Ranking antibody variants against a bacterial HipA N-terminal subdomain 1 domain-containing protein

Target sequence: MKPLVAEVYYNEQLAGILRRSESQFSFRYTADYVSSSLPPISLTLPKREGAFVSPVLFSFFFGLLAEGVAKDIQCRELKIDEQDDMLRLVKTAYSETIGAVTIREIPAV

Starting antibody Fv: VH: QVQLVQSGAEVKKPGASVKVSCKAFGYTFTRYIMHWVRQAPGQGLEWVGWIAPLKGVAKYAQKFQGRVTMTRDTSISTAYMELSRLRSDDTAVYYCARFNESYDALGIDVWGQGTMVTVSS VL: DIQMTQSPSSVSASVGDRVTIACRASQDVAFLLNWYQQRPGKAPQLLIYAASSLLSGVPSRFSGSGSGTDFTLTINSLQPEDFATYYCQQDYNTPFTFGGGTKLEIK

In silico complex, binder last:
């Protein structure tokens, strides 16, 4: 899969960086977010220095994705592989979601 | 365009302190961690610590704890590293370096030119 | 702290050779391993991030592989400008430690 990088925001605050490289995912809070009083974006991603790594998209982010008919429509309209969860995430989660987390893709240079 | 410019070489006596500056150009200074890495003559790279410029939170390698202080002035996009109680084995080139988590880099992608600090009696 | 061990500490090679440099972490760092090149008298430069991803502008003769604790940098068809010292670094957890370096010398 192509690499993808996204900024993860809690409200307007940059919380961390979500990355896909090869077939693995990482998430890392920024140092400023870790030192703040702001909550972790998920109970499964507690605030700490260092990376979280997973062979699959972290469950919190996966939970932001559309399912069923909405998923089919989004994938058809955006011409994306419905199995590519990270690509779906960056293309659809740029606006408000439940829990105040938004995702902004960092485009390739 | 992204550039880190460090202060000039310093010659110090044992027991003194040194403060190295690092001015950032061409990017949003407060969005990226600034690392400090040193290299003694003929030796490898040694991580000294990092500072998160927005709130000024810093972390230091245990070897330097109690002797190093990292600060910044966000109004002039400048980071500082101060090392106290200098000894001869602190003689090294000191680099500031930006840690980048963007699409095209993960790691230290922009380095300053280095500041030679010589500690001799 | 996570210790990074590089081998060999130095290697002599000729232009056109294939050179392989190893890096071992004292604990699992997943794919969070970077490679830097340092030419004499210069600051280090990032070559490879996330174990195998080439930084933009890095020649395709450089490649990285590995995950977990064992990593490899390979230079295919060595060029004169490749004579330098190479460092691995983990960025899984602080402190972000470097390997001891591998000096690549012309034979």
């Amino acid at each position: 899969m192509k690499p993808l990088v996204a900024e993860v925001y809690y409200n307007e605050q940059l919380a961390g960086i979500l990355r896909r490289s090869e077939s693995q995912f990482s998430f890392r809070y920024t140092a400023d977010y870790v030192s703040s009083s702001l909550p972790p974006i998920s109970l499964t991603l507690p605030k700490r220095e260092g990376a979280f790594v997973s062979p699959v998209l972290f469950s919190f982010f996966f939970g932001l994705l559309a399912e069923g008919v909405a998923k089919d429509i989004q994938c058809r309209e955006l011409k994306i592989d419905e199995q590519d969860d990270m690509l779906r995430l960056v293309k659809t989660a740029y606006s408000e979601t439940i829990g105040a987390v938004t995702i902004r893709e960092i485009p390739a240079v | 365009q992204v550039q880190l410019v460090q202060s000039g070489a310093e010659v110090k006596k044992p027991g003194a302190s040194v403060k190295v500056s690092c001015k950032a150009f061409g990017y949003t200074f407060t969005r990226y961690i600034m690392h400090w890495v040193r290299q003694a003559p003929g030796q490898g790279l040694e991580w000294v610590g990092w500072i998160a410029p927005l709130k000024g939170v810093a972390k230091y390698a245990q070897k330097f704890q109690g002797r190093v202080t990292m600060t910044r002035d966000t109004s002039i996009s400048t980071a500082y590293m101060e090392l106290s109680r200098l000894r001869s084995d602190d003689t090294a080139v000191y680099y500031c370096a930006r840690f980048n988590e963007s699409y095209d880099a993960l790691g230290i992608d922009v380095w300053g030119q280095g500041t030679m600090v010589t500690v001799s009696s | 702290d996570i210790q990074m061990t590089q081998s060999p500490s130095s290697v002599s090679a000729s232009v056109g050779d294939r050179v392989t440099i190893a890096c071992r972490a004292s604990q699992d760092v997943a794919f969070l391993l970077n490679w830097y090149q340092q030419r004499p008298g210069k600051a280090p430069q990032l070559l490879i991030y996330a174990a195998s991803s080439l930084l933009s502008g890095v020649p395709s003769r450089f490649s990285g592989s590995g995950s977990g604790t064992d990593f490899t940098l390979t230079i295919n068809s060595l060029q004169p400008e490749d004579f330098a010292t190479y460092y691995c670094q983990q960025d899984y957890n602080t402190p972000f430690t470097f390997g001891g370096g591998t000096k690549l010398e012309i034979k």

The site spans the target's strands around Ile17, Arg19, Arg28 and Val53, a short helix, the Glu49 loop and both ends of the chain. HC and LC mark the antibody's heavy and light chains, and unmarked residues belong to the target. Numbering runs sequentially along each chain. All structures and outcomes here are computed, with no binding measurements behind them.

HC Glu101 lies against Ile17 and forms a salt bridge with Arg28, so what does proline do in its place? The swap is predicted to be harmful, and no reliable bound arrangement emerges. Losing the charge pair is a plausible cause, though proline may also distort the loop. The starting design remains the parent, the best so far, on which the next step builds.

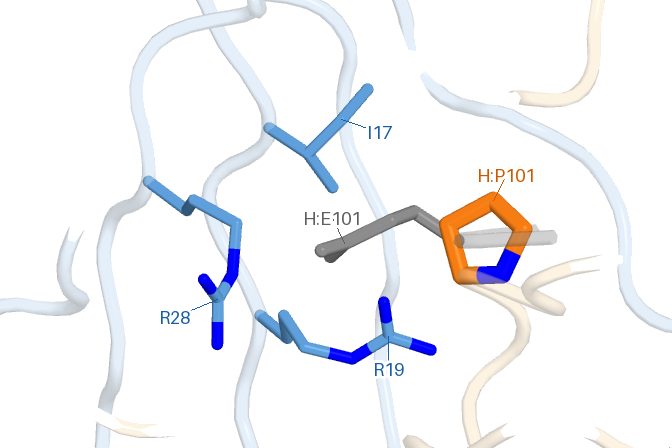
Proline (orange) in place of HC Glu101 (gray), with target residues Ile17, Arg19 and Arg28 in blue. The close-ups each come from a single predicted structure, whose polar contacts are dashed; a bond that most other predictions lack is treated as absent in the text.

What about isoleucine in place of that same HC Glu101, with serine in place of LC Thr94, which hydrogen-bonds to Glu49? This step is predicted to be damaging, and the parent stays. The modelled complex is too uncertain to read. Isoleucine cannot form a salt bridge with Arg28, but either swap could be responsible.

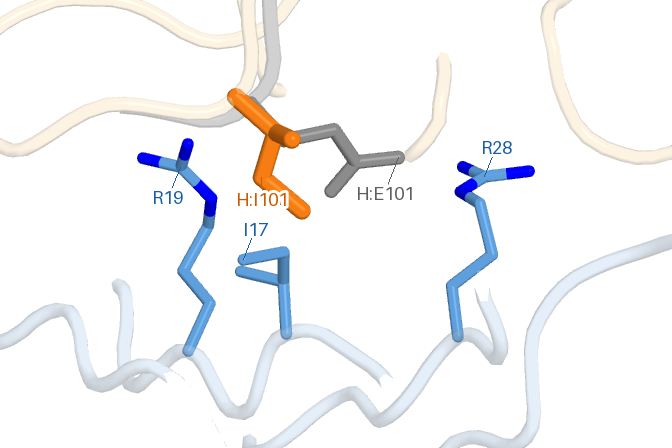
Isoleucine in place of HC Glu101, overlaid on the parent's pose, with Ile17, Arg19 and Arg28.

HC Ser102 makes a backbone hydrogen bond with Arg19; how does glycine fare in its place? It is predicted to be very helpful and joins the parent. The bond persists and HC Tyr103 gains contact with Pro107, while LC Asp91 loses its salt bridge to Arg28. Glycine's flexible backbone may let this loop, CDR-H3, settle with less strain.

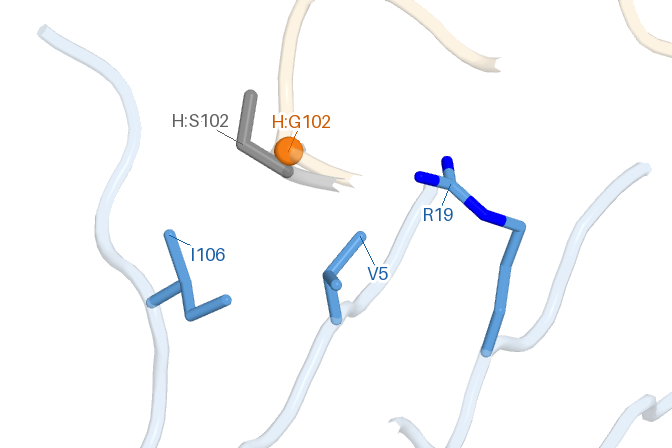
Glycine in place of HC Ser102, with Val5, Arg19 and Ile106.

HC Tyr103 rests on Pro3, Pro107 and Ala108, while LC Leu32 grazes Arg28, Ala51 and Val53. What follows from lysine in place of the tyrosine and isoleucine in place of the leucine? The pair is predicted to be severely damaging and is dropped. Lysine trades those contacts for Ile106, isoleucine meets Ala51 and Val53, and hydrogen bonds to Arg19 and Glu49 disappear elsewhere. A charge probably suits the nonpolar patch poorly, though its effect is not isolated.

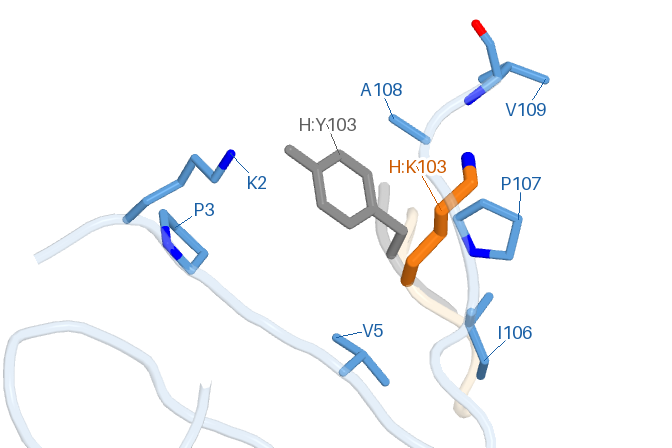
Lysine in place of HC Tyr103, with Pro3, Ile106, Pro107 and Ala108.

HC Glu101 touches Ile17 and Arg19 and pairs with Arg28, which also shares a backbone hydrogen bond with LC Asp91. What happens with methionine in place of the glutamate and asparagine in place of the aspartate? The step is predicted to be harmful and is set aside. Both backbone bonds survive, and methionine lies against Ile17 and Arg28, but the salt bridge is gone. Packing seems a poor substitute for negative charge near this arginine.

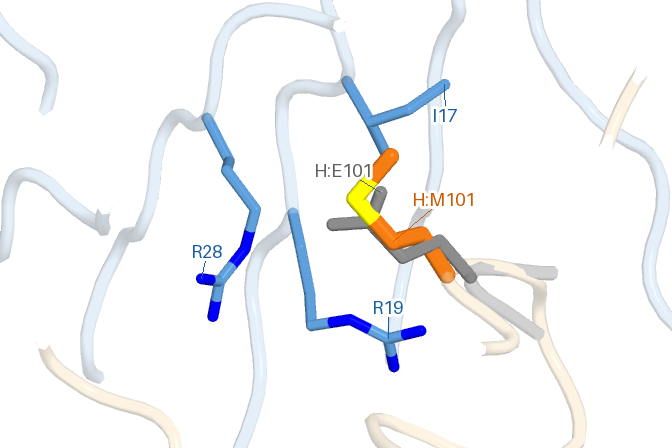
Methionine in place of HC Glu101, with Ile17, Arg19 and Arg28.

LC Tyr92 leans on Val53 and bonds to Ala51, backbone to backbone, so what does asparagine do in its place? It is predicted to be very harmful, leaving the parent unchanged. The backbone bond holds, but the Val53 contact goes, and HC Tyr103 leaves Pro3. A small polar side chain likely covers this nonpolar surface poorly.

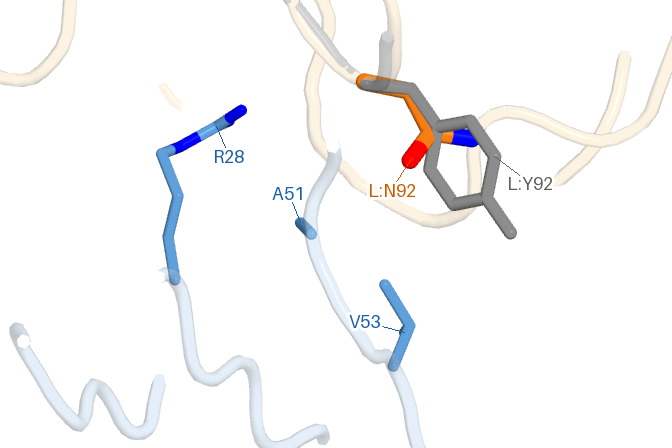
Asparagine in place of LC Tyr92, with Arg28, Ala51 and Val53.

HC Tyr103 sits on Pro3, Pro107 and Ala108, and LC Asn93 only brushes Glu49 and Gly50. How about leucine in place of the tyrosine and phenylalanine in place of the asparagine? The combination is predicted to be advantageous and becomes the parent. Leucine nestles among Pro3, Leu4, Val5 and Ala108, phenylalanine lies along Arg48, Glu49 and Gly50, and neighbouring LC residues gain hydrogen bonds. Closer packing at either site could explain the gain.

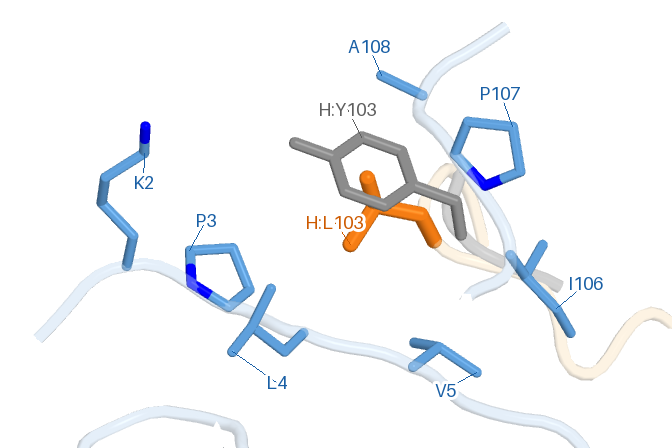
Leucine in place of HC Tyr103, with Pro3, Leu4, Val5 and Ala108.

LC Phe31 covers Gln24, Ser26 and Val53, whereas LC Ser53 hardly reaches Ser21. What comes of leucine in place of the phenylalanine and aspartate in place of that LC serine? The step is predicted to be strongly damaging, and neither swap is kept. Leucine retains only Gln24, and aspartate finds no lasting partner. The broad ring may be needed to span these strands, although the added charge could also contribute.

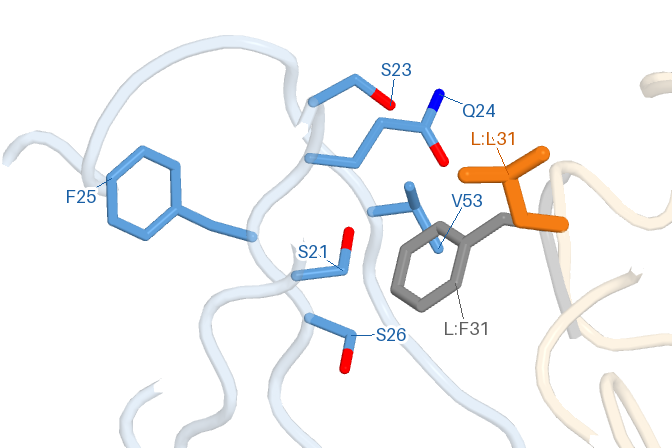
Leucine in place of LC Phe31, with Gln24, Ser26 and Val53.

HC Leu103 touches Pro3, Leu4, Val5 and Ala108, while framework residue LC Tyr49 has no stable target contact. What of valine in place of HC Leu103 and glutamate in place of LC Tyr49? The pair is predicted to be harmless but no better, so the parent stands. Valine meets Val5, Ile106 and Ala108, and glutamate forms a salt bridge with Arg19. Both swaps may be neutral, or their effects may cancel.

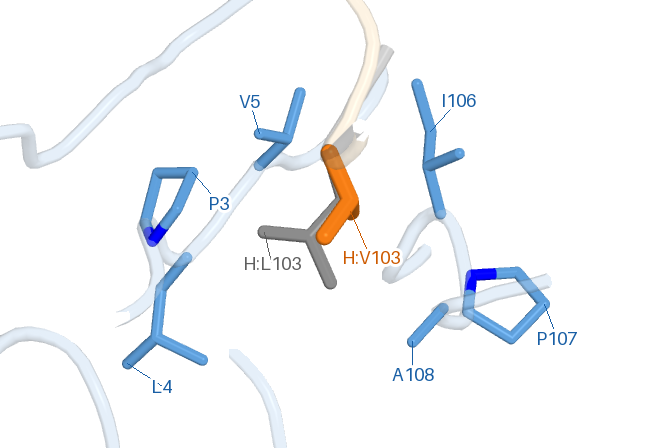
Valine in place of HC Leu103, with Pro3, Val5, Ile106 and Ala108.

HC Trp50 presses against Ala31 in the helix; what does glutamine do in its place? The swap is predicted to be tolerated, ranking about level with the parent, and is not adopted. Glutamine only skims Ala31, which suggests that the ring's contact contributes little.

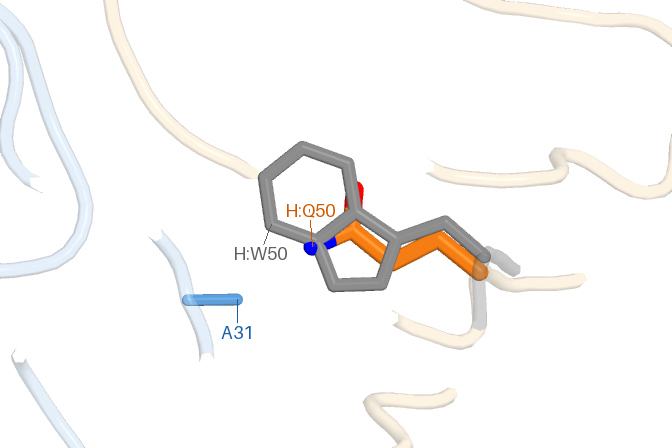
Glutamine in place of HC Trp50, with Ala31.

HC Glu101 engages Ile17, Arg19 and Arg28, and LC Phe31 spans Gln24, Ser26 and Val53. What results from threonine in place of the glutamate and alanine in place of the phenylalanine? This is predicted to be very harmful and is discarded. No dependable pose is available, but losing a salt bridge and an aromatic surface together is a likely explanation.

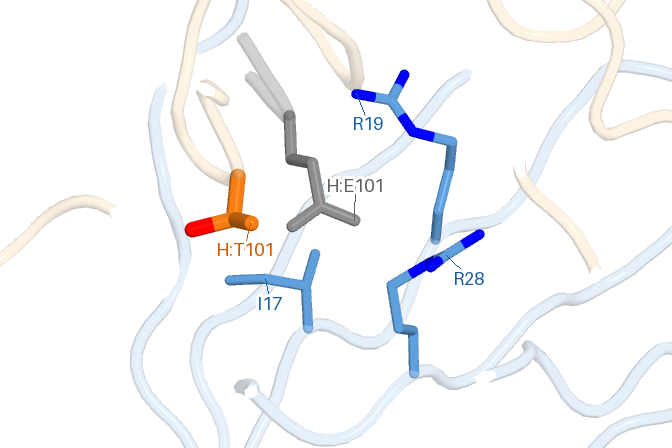
Threonine in place of HC Glu101, with Ile17, Arg19 and Arg28.

LC Tyr92 hydrogen-bonds to Arg48 and Ala51 and rests on Ala51 and Val53, while HC Ile108 has no persistent target contact. What happens with leucine in place of each? The step is predicted to be helpful, and both swaps enter the parent. LC Leu92 keeps Ala51, gives up Arg48 and Val53, and adds a backbone hydrogen bond with Arg28. HC Leu108 still lacks a partner, but HC Asp104 gains a bond to Val109, while HC Lys59 loses Glu49. Either swap may subtly reseat the loops.

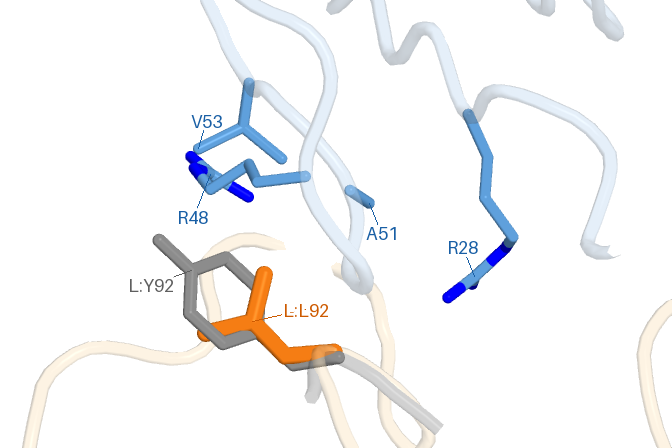
Leucine in place of LC Tyr92, with Arg28, Arg48, Ala51 and Val53.

HC Arg31 forms a salt bridge with Glu7, and LC Ala50 just reaches Ser21. How does the design fare with tyrosine in place of the arginine and histidine in place of the alanine? The pair is predicted to be severely damaging and is left behind. With no trustworthy arrangement to inspect, a lost charge pair and crowding near Ser21 are both only possibilities.

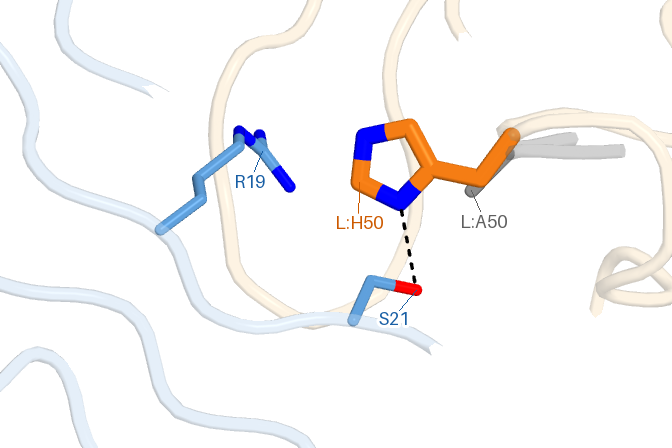
Histidine in place of LC Ala50, with Arg19 and Ser21.

HC Leu106 lies along Arg19, so what does histidine do in its place? It is predicted to be harmless, with no clear gain, and the parent keeps leucine. Histidine also rests on Arg19, and HC Lys59 regains its salt bridge with Glu49. Either side chain apparently supplies enough surface here.

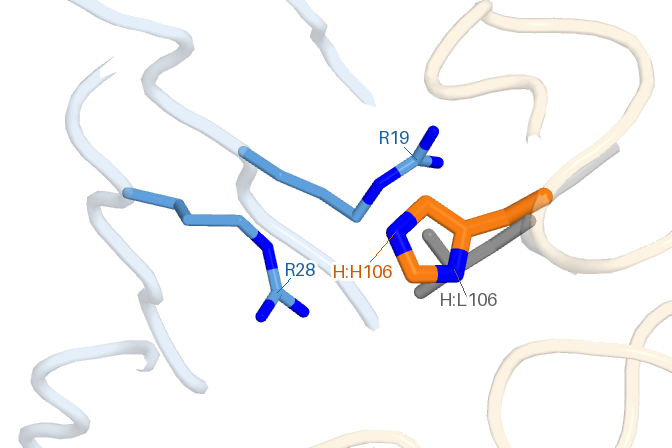
Histidine in place of HC Leu106, with Arg19 and Arg28.

What about glutamine in place of LC Phe96, which lightly touches Arg28 and Glu49? The swap is predicted to be tolerated without improving on the parent, which stays. Glutamine grazes only Arg28. Elsewhere, HC contacts with Ser35 and Glu49 return as some LC contacts fade, perhaps balancing out.

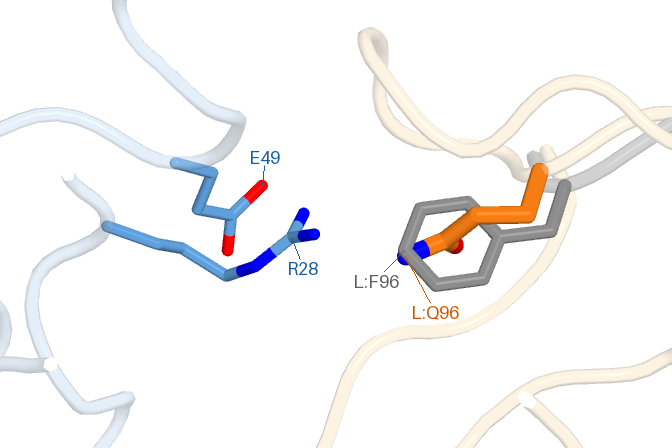
Glutamine in place of LC Phe96, with Arg28 and Glu49.

HC Gly102 makes a backbone bond with Arg19, and LC Phe31 now covers Arg19, Ser21, Gln24, Phe25 and Ser26. What follows from tyrosine in place of HC Gly102 and glutamine in place of LC Phe31? The step is predicted to be very harmful and is not retained. Tyrosine keeps the bond and adds Ile17 and Ile106, but glutamine holds only Gln24. The cost may lie in the lost coverage, reduced loop flexibility, or both.

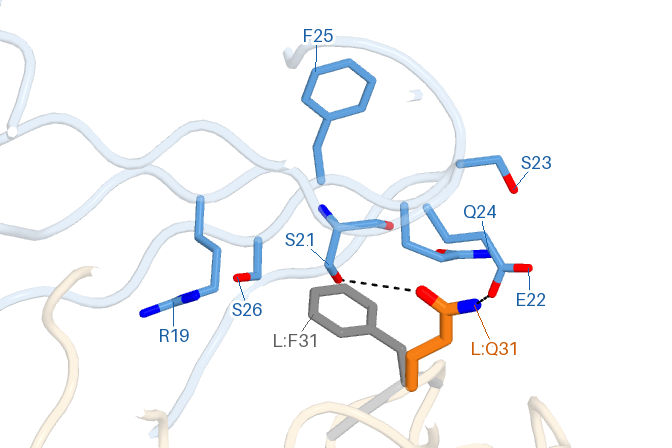
Glutamine in place of LC Phe31, with Arg19, Ser21, Gln24, Phe25 and Ser26.

The best design overall carries HC Gly102, HC Leu103, HC Leu108, LC Leu92 and LC Phe93. Its predicted binding ranks far above the start, and its interface is modelled with confidence.

Its sequence: VH: QVQLVQSGAEVKKPGASVKVSCKAFGYTFTRYIMHWVRQAPGQGLEWVGWIAPLKGVAKYAQKFQGRVTMTRDTSISTAYMELSRLRSDDTAVYYCARFNEGLDALGLDVWGQGTMVTVSS VL: DIQMTQSPSSVSASVGDRVTIACRASQDVAFLLNWYQQRPGKAPQLLIYAASSLLSGVPSRFSGSGSGTDFTLTINSLQPEDFATYYCQQDLFTPFTFGGGTKLEIK

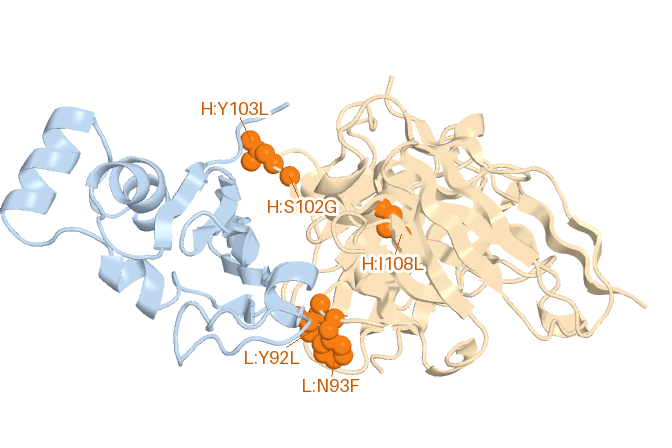
The whole final complex, with the target pale blue, the binder pale orange and side chains that differ from the start as orange spheres.

Against this target, the predictions favor glutamate at HC 101 facing Arg28, beside a CDR-H3 that makes backbone bonds with Arg19. They favor glycine at HC 102, the only swap predicted to help when tested alone, and a nonpolar residue such as leucine at HC 103, between the target's chain ends. On the light chain, they favor an aromatic ring at LC 31 across the strands and leucine or tyrosine at LC 92 beside Ala51. Arginine at HC 31, a small residue at LC 50 and phenylalanine at LC 93 also look suitable, though these preferences, like those at HC 103 and LC 31, rest on paired swaps.

HC 50, HC 106 and LC 96 appear more forgiving. The predictions argue against removing the charged partners of Arg28 and Glu7, shrinking LC 31, or putting lysine at HC 103 or a small polar side chain at LC 92.